# Reading the surface of HypA

A phenylalanine sits on a helix of hydrogenase maturation factor HypA, amid methionine, valine and leucine side chains. That greasy patch, with the N-terminus and nearby loops, was the site for a 77-residue minibinder.

The target: MHEASIAATILERLGEHPDLAGRAIRVVRLRVGRLSTVVPANLEFMFGVLAEGTPLAGARLEIEEVPARAVCDACGTPFAVDDPVFLCPACGSGSVRLESGRELTIDSVETDERGTDERQEADGAHQGAGKGPGRE

The starting binder: QRELKLSMKFKPKKKEFPGNVRLELTLSMNLNGKKYEFNFIGLYSKEGDYDKLFADYVADPMKVIKLHIDKEAAKLQ

In silico complex, binder last:
């Protein structure tokens, strides 16, 4: 469900995108938060299998892991979240706000016609600006 | 040969934290001599039947793995 559903959603979103119609997609760049419970290698495998027989067959996933960071609501201390322990290390409060670590977004897409920088949306993330074309 | 060579090994792991439980499943697979390793992770905020919850969580990934197995089996013809 998790990685397989995500891979299927990515394929559907990219297959429906009018700016990508008729283009060979070579690379799909993703941002994945460390607390998303998505395992990059699993997602790469699921994508590869599901992409067979589609225009995205042979496209590579490139995945950036985003660190998990939080801020304590009680004392204001910012901290890194290395384990899934949502307690402030300074004051022990369980009232914390995640600032990052649950991202799941398509950051950019490269095509054979000099890559097109595309804005992507995923569940739980604000809409990010795409970055410049990849170099291949 | 008409036979698919497949072995699979599952290694579940549970880790408890304040307020949540992390479940992990490592699946090692050997399919016609090729080795695969999958690591599934679930994070749950309360106690429950975590074995069932995690099995339900990985059901769709297992379908994709089966699809891959079937495609590899077709190549034996």
């Amino acid at each position: 469900m998790h990685e397989a559903s995500i891979a299927a959603t990515i394929l559907e979103r990219l297959g429906e995108h009018p700016d990508l119609a008729g283009r060979a997609i070579r690379v799909v760049r993703l941002r994945v938060g460390r607390l998303s419970t998505v395992v990059p290698a699993n997602l790469e495998f699921m994508f590869g299998v599901l992409a067979e027989g589609t225009p995205l067959a042979g496209a590579r996933l490139e995945i950036e892991e985003v660190p998990a960071r939080a801020v304590c609501d009680a004392c204001g201390t910012p901290f890194a979240v290395d384990d899934p322990v949502f307690l402030c290390p300074a004051c022990g409060s369980g009232s914390v706000r995640l600032e990052s670590g649950r991202e799941l977004t398509i950051d950019s897409v490269e095509t054979d016609e000099r890559g097109t920088d595309e804005r992507q949306e995923a569940d739980g993330a604000h809409q990010g600006a795409g970055k410049g074309p990849g170099r291949e | 040969q008409r036979e698919l060579k497949l072995s699979m090994k599952f290694k579940p792991k549970k880790k408890e934290f304040p307020g949540n439980v992390r479940l992990e499943l490592t699946l090692s697979m050997n399919l016609n001599g090729k080795k695969y390793e999958f690591n599934f992770i679930g994070l749950y905020s309360k106690e429950g039947d975590y074995d069932k919850l995690f099995a339900d969580y990985v059901a769709d990934p297992m379908k994709v793995i089966k699809l891959h197995i079937d495609k590899e089996a077709a190549k034996l013809q």

All the structures and changes in binding that follow were computed, and none was measured.

At the start, the binder's helix lay against target F45, M46, V49 and L50. Its third strand met target F45, N42, T37 and V39, while binder F17, P18, N20 and L43 gathered around the target loop from D83 to V85. Each variant was built on the running best and compared with it.

## 1. Position 39

From what the model said, N to L at position 39 likely diminished binding a great deal. Binder N39, on the third strand, had hydrogen-bonded through its backbone to target N42. The variant found no reliable pose. Leucine has the same backbone, so that bond alone did not explain the loss.

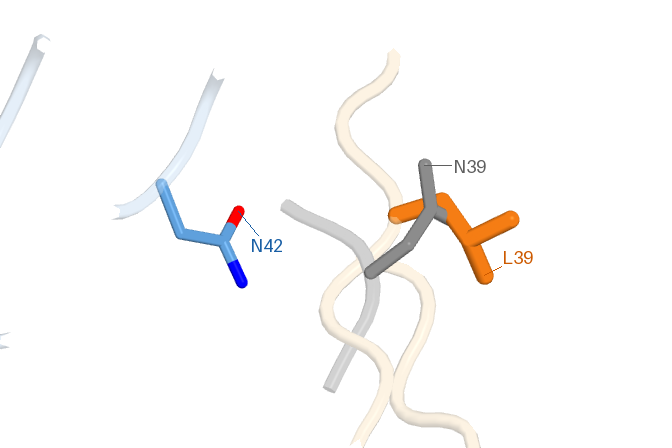
N to L at position 39, overlaid on the earlier pose near target N42, with the old side chain gray, the new one orange and target residues blue. The close-ups each come from a single predicted structure, whose polar contacts are dashed; a bond that most other predictions lack is treated as absent in the text.

## 2. Positions 20 and 43

Given N to I at position 20 and L to V at position 43, the model expected greatly diminished binding. Both strand residues had rested on target P84, and binder N20 had also hydrogen-bonded to its backbone. No convincing pose remained. Isoleucine lacks the amide and valine has less reach, but their effects could not be separated.

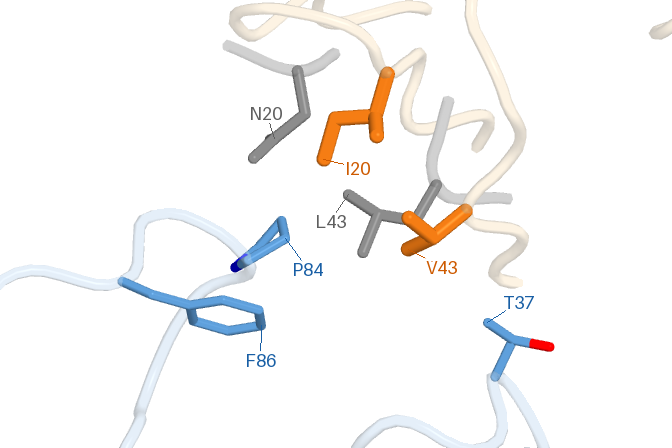
N to I at position 20 and L to V at position 43, with target T37, P84 and F86.

## 3. Position 43

With L to M at position 43, the binder was predicted to associate far less readily than the running best. The leucine had leaned on target P84, whereas the methionine variant could not be placed with confidence. Both side chains are hydrophobic, so leucine's branched, less flexible shape may have mattered.

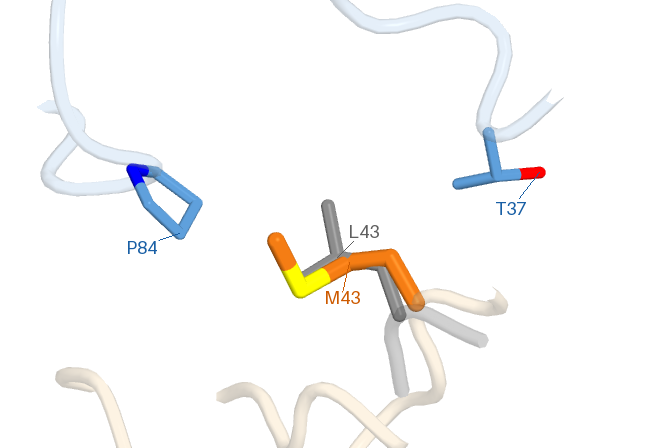
L to M at position 43, overlaid on the earlier pose beside target T37 and P84.

## 4. Position 18

The variant with P to K at position 18 probably bound less strongly, by prediction. The binder's loop proline had packed against target V85, but lysine only grazed V85 and L87. Target T37 also traded binder I41 for L43. Losing a compact, rigid ring plausibly loosened the fit.

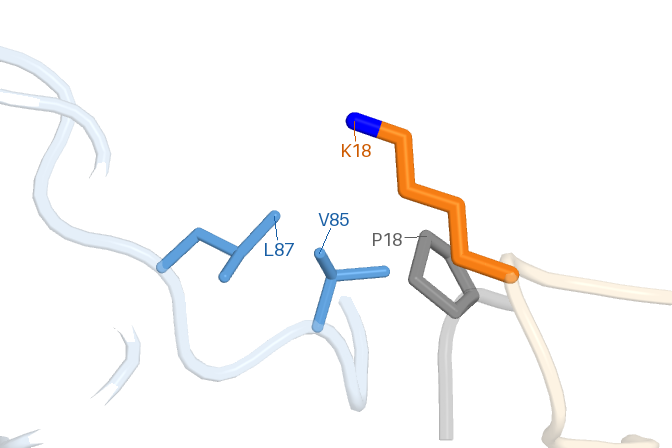
P to K at position 18, with target V85 and L87.

## 5. Position 67

The model indicated that L to F at position 67 likely weakened binding severely. On the binder's helix, L67 had sat against target V49. With phenylalanine there was no dependable pose, perhaps because a broad, stiff ring could not fit where leucine had.

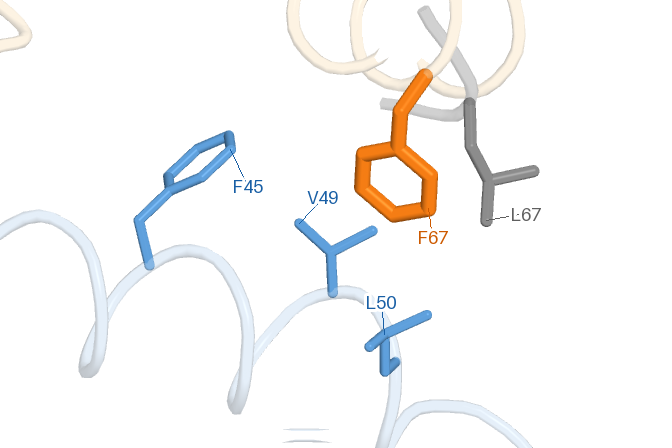
L to F at position 67, overlaid on the earlier pose near target F45, V49 and L50.

## 6. Position 40

Given F to W at position 40, the expected binding was much reduced. Binder F40, on the third strand, had only brushed target E3, N42 and M46, yet the variant had no trustworthy pose. Such light contacts explained little; the phenylalanine may have helped support the binder's own fold.

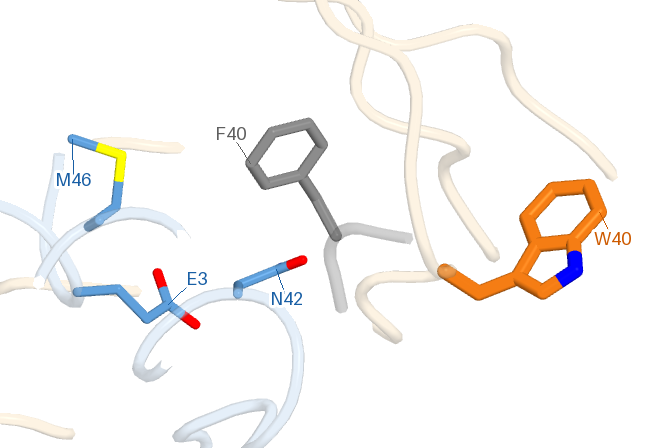
F to W at position 40, with target E3, N42 and M46.

## 7. Position 64

After V to A at position 64, the modelled binder associated far less readily. From the binder's helix, V64 had nestled among target M46, V49 and L50. The alanine variant settled nowhere reliably. Trimming the side chain to a methyl group presumably left a gap in this hydrophobic patch.

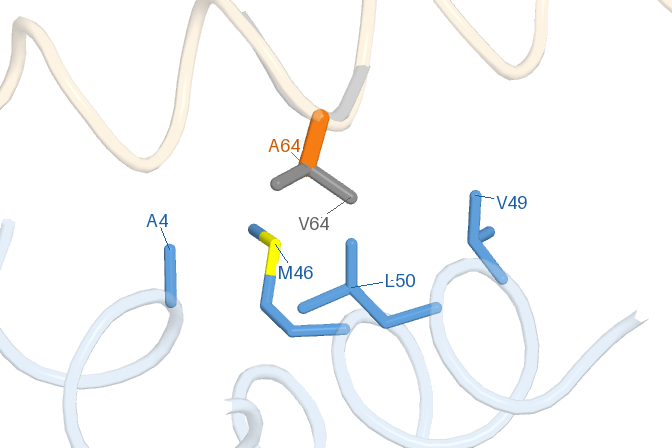
V to A at position 64, overlaid on the earlier pose with target A4, M46, V49 and L50.

## 8. Position 38

The variant with F to W at position 38 was predicted to bind much less strongly. Binder F38 had pressed from the third strand against target N42 and F45. Tryptophan left the pose uncertain, suggesting that the space suited a phenyl ring but not the larger indole.

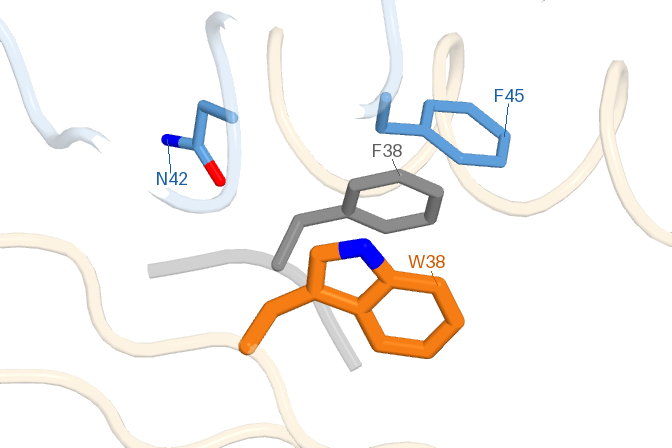
F to W at position 38, with target N42 and F45.

## 9. Positions 18 and 61

According to the model, P to I at position 18 with P to W at position 61 likely diminished binding sharply. Binder I18 gave up target V85 and only skimmed L87. In the binder's helix, P61 had touched target A4 and M46; tryptophan spread over E3, N42, F45 and M46 and hydrogen-bonded to E3.

But the pose shifted. Binder N20 lost its bond to target P84, binder V64 left target L50, and binder H68 left target V49. The bulky ring may have displaced the binder, although neither mutation was tested alone.

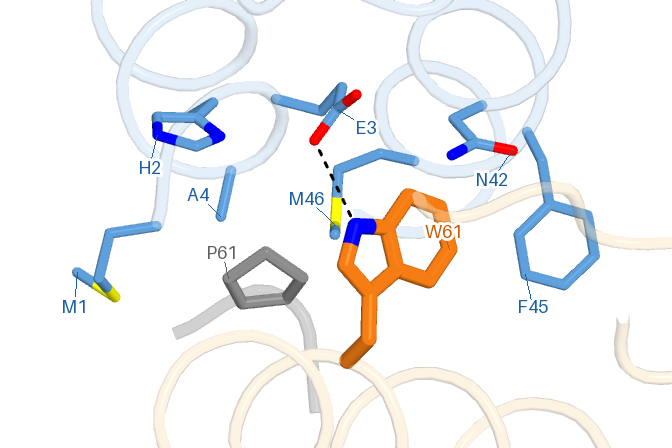
P to W at position 61, with target residues including E3, A4, N42, F45 and M46.

## 10. Position 58

Given V to Y at position 58, the model expected far poorer binding. This valine in the binder's helix had no consistent contact with the target, and the variant yielded no credible pose. Contacts offered no explanation, though tyrosine might have disturbed the binder's internal packing.

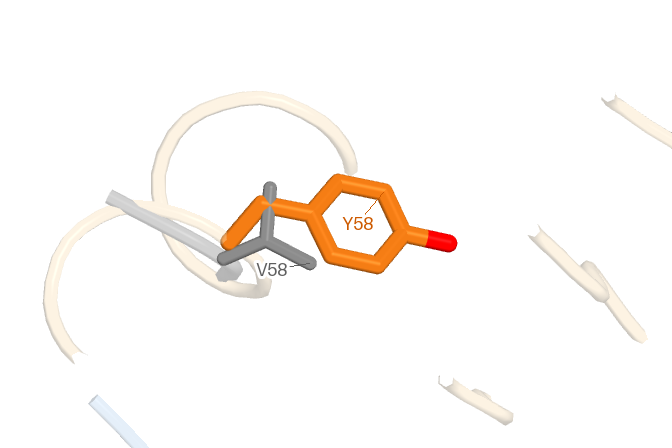
V to Y at position 58, overlaid on the earlier pose, with no target residue close enough to draw.

## 11. Position 40

With F to E at position 40, computed association was far less ready than for the running best. The faint contacts with target E3, N42 and M46 gave way to an unreliable pose. Both a larger ring and an acid had now fared badly here, suggesting a need for phenylalanine's size and nonpolar character.

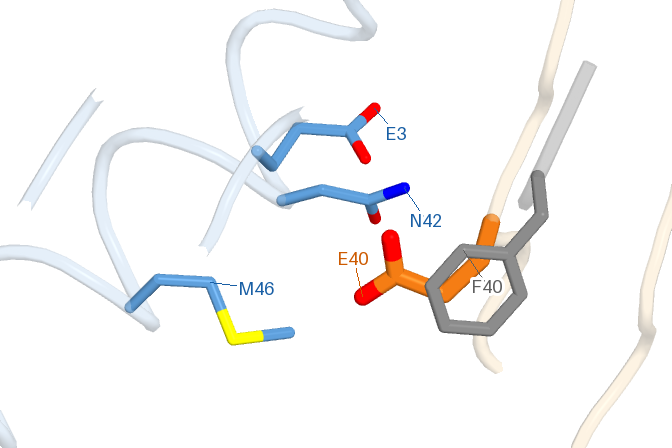
F to E at position 40, overlaid on the earlier pose near target E3, N42 and M46.

## 12. Positions 38 and 71

The variant with F to W at position 38 and K to Y at position 71 probably bound far less strongly, in the model's estimate. Binder F38 had met target N42 and F45. On the helix, binder K71 had hydrogen-bonded to the backbone of target V49 and formed a salt bridge with E52. No firm pose emerged, but the tryptophan alone had already had that effect, leaving the tyrosine's part unknown.

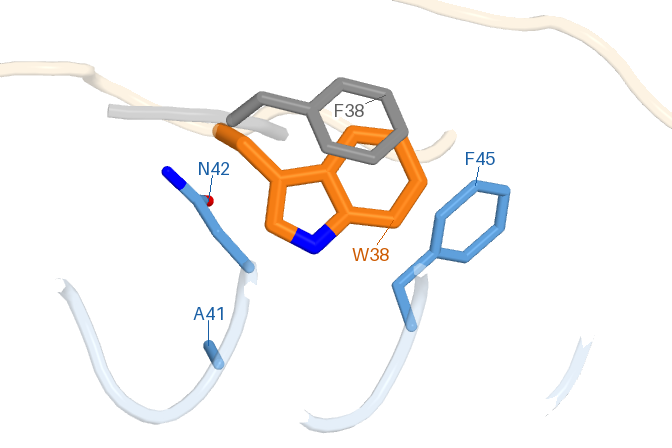
F to W at position 38, overlaid on the earlier pose with target A41, N42 and F45.

## 13. Positions 39 and 67

From what the model said, N to V at position 39 with L to F at position 67 likely cut binding heavily. The original residues had contacted target N42 and V49, respectively, and the variant could not be reliably positioned. Since the phenylalanine had done the same alone, this revealed little about valine.

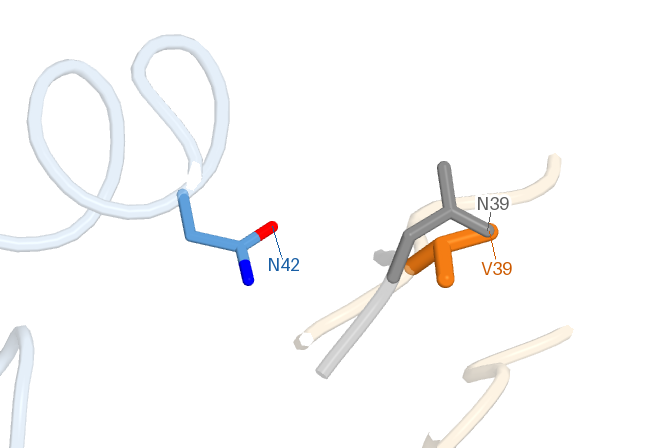
N to V at position 39, overlaid on the earlier pose beside target N42.

## 14. Positions 61 and 71

Given P to H at position 61 and K to Y at position 71, the model expected diminished binding. Histidine kept target M46, exchanged A4 for H2 and E3, and hydrogen-bonded to E3, which binder Y57 now touched too. Tyrosine lay against target E52 but lost lysine's salt bridge and its bond to the V49 backbone. Those losses may have outweighed the gains, though the mutations were not separated.

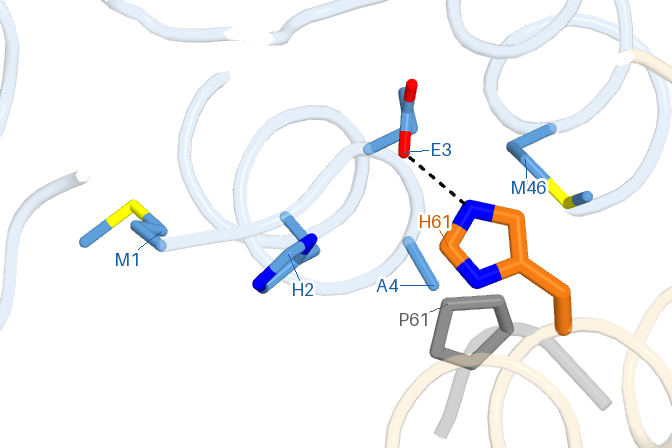
P to H at position 61, with target M1, H2, E3, A4 and M46.

## 15. Positions 60 and 71

With D to E at position 60 and K to R at position 71, the binder was predicted to associate more readily. In its helix, D60 had grazed target A4 and S5, while glutamate grazed only A4. Arginine preserved the bond to the target's V49 backbone and the salt bridge with E52, and added packing against E52. Its broad, charged tip plausibly suited that spot, but credit could not be divided. Both mutations were carried into the new running best.

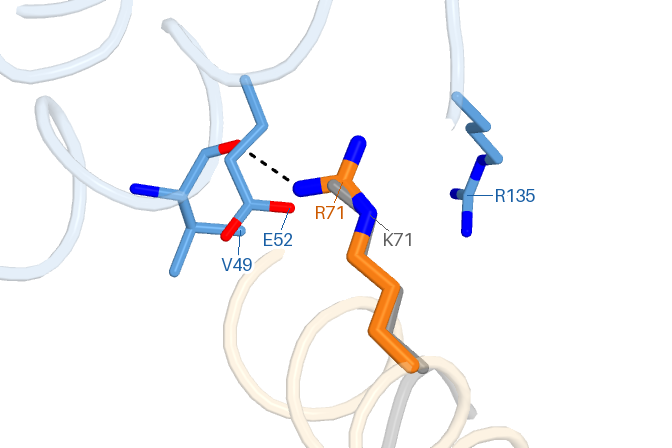
K to R at position 71, with target V49, E52 and R135.

## 16. Position 61

The variant with P to Q at position 61 probably bound more strongly still, by prediction. In the running best, the proline had packed on target M46. Glutamine kept that contact, added E3 and hydrogen-bonded to the backbone of A4, while binder Y57 also gained contact with target E3. A slender, flexible amide may have reached this polar edge more comfortably than the rings tried earlier. The mutation was kept.

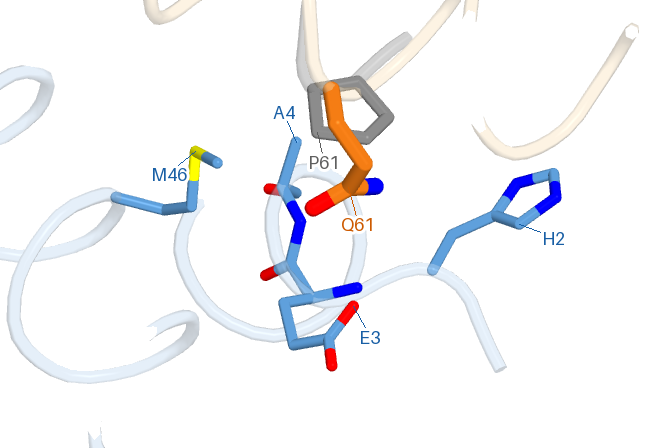
P to Q at position 61, with target H2, E3, A4 and M46.

## What the predictions favor

The best design overall carried D to E at position 60, P to Q at position 61 and K to R at position 71. It had a confidently modelled interface and far better predicted binding than the start.

The final binder: QRELKLSMKFKPKKKEFPGNVRLELTLSMNLNGKKYEFNFIGLYSKEGDYDKLFADYVAEQMKVIKLHIDREAAKLQ

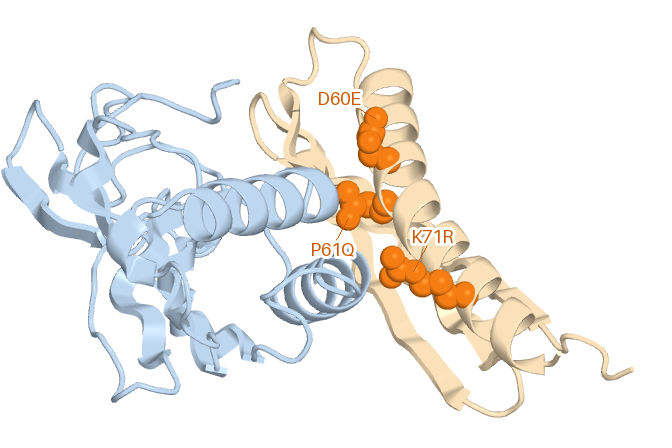
The final complex, with the target pale blue, the binder pale orange and the changed side chains as orange spheres.

The predictions favored closely fitted hydrophobic side chains at the center: binder V64 and L67 over the target's M46, V49 and L50 patch, and F38 against target F45, supported by binder Y36, I65 and H68. They also favored keeping binder N39 and F40 beside target N42, and F17, P18, N20 and L43 around the target's D83 to V85 loop.

At the edges, they favored polar reach: glutamine at binder position 61 for the target's A4 backbone, and a positive charge at 71 for target E52, with arginine there accompanied by glutamate at 60. They disfavored larger rings at binder positions 38, 40, 58 and 67, an acid at 40, a smaller side chain at 64, and even the modest swaps to leucine at 39 and methionine at 43.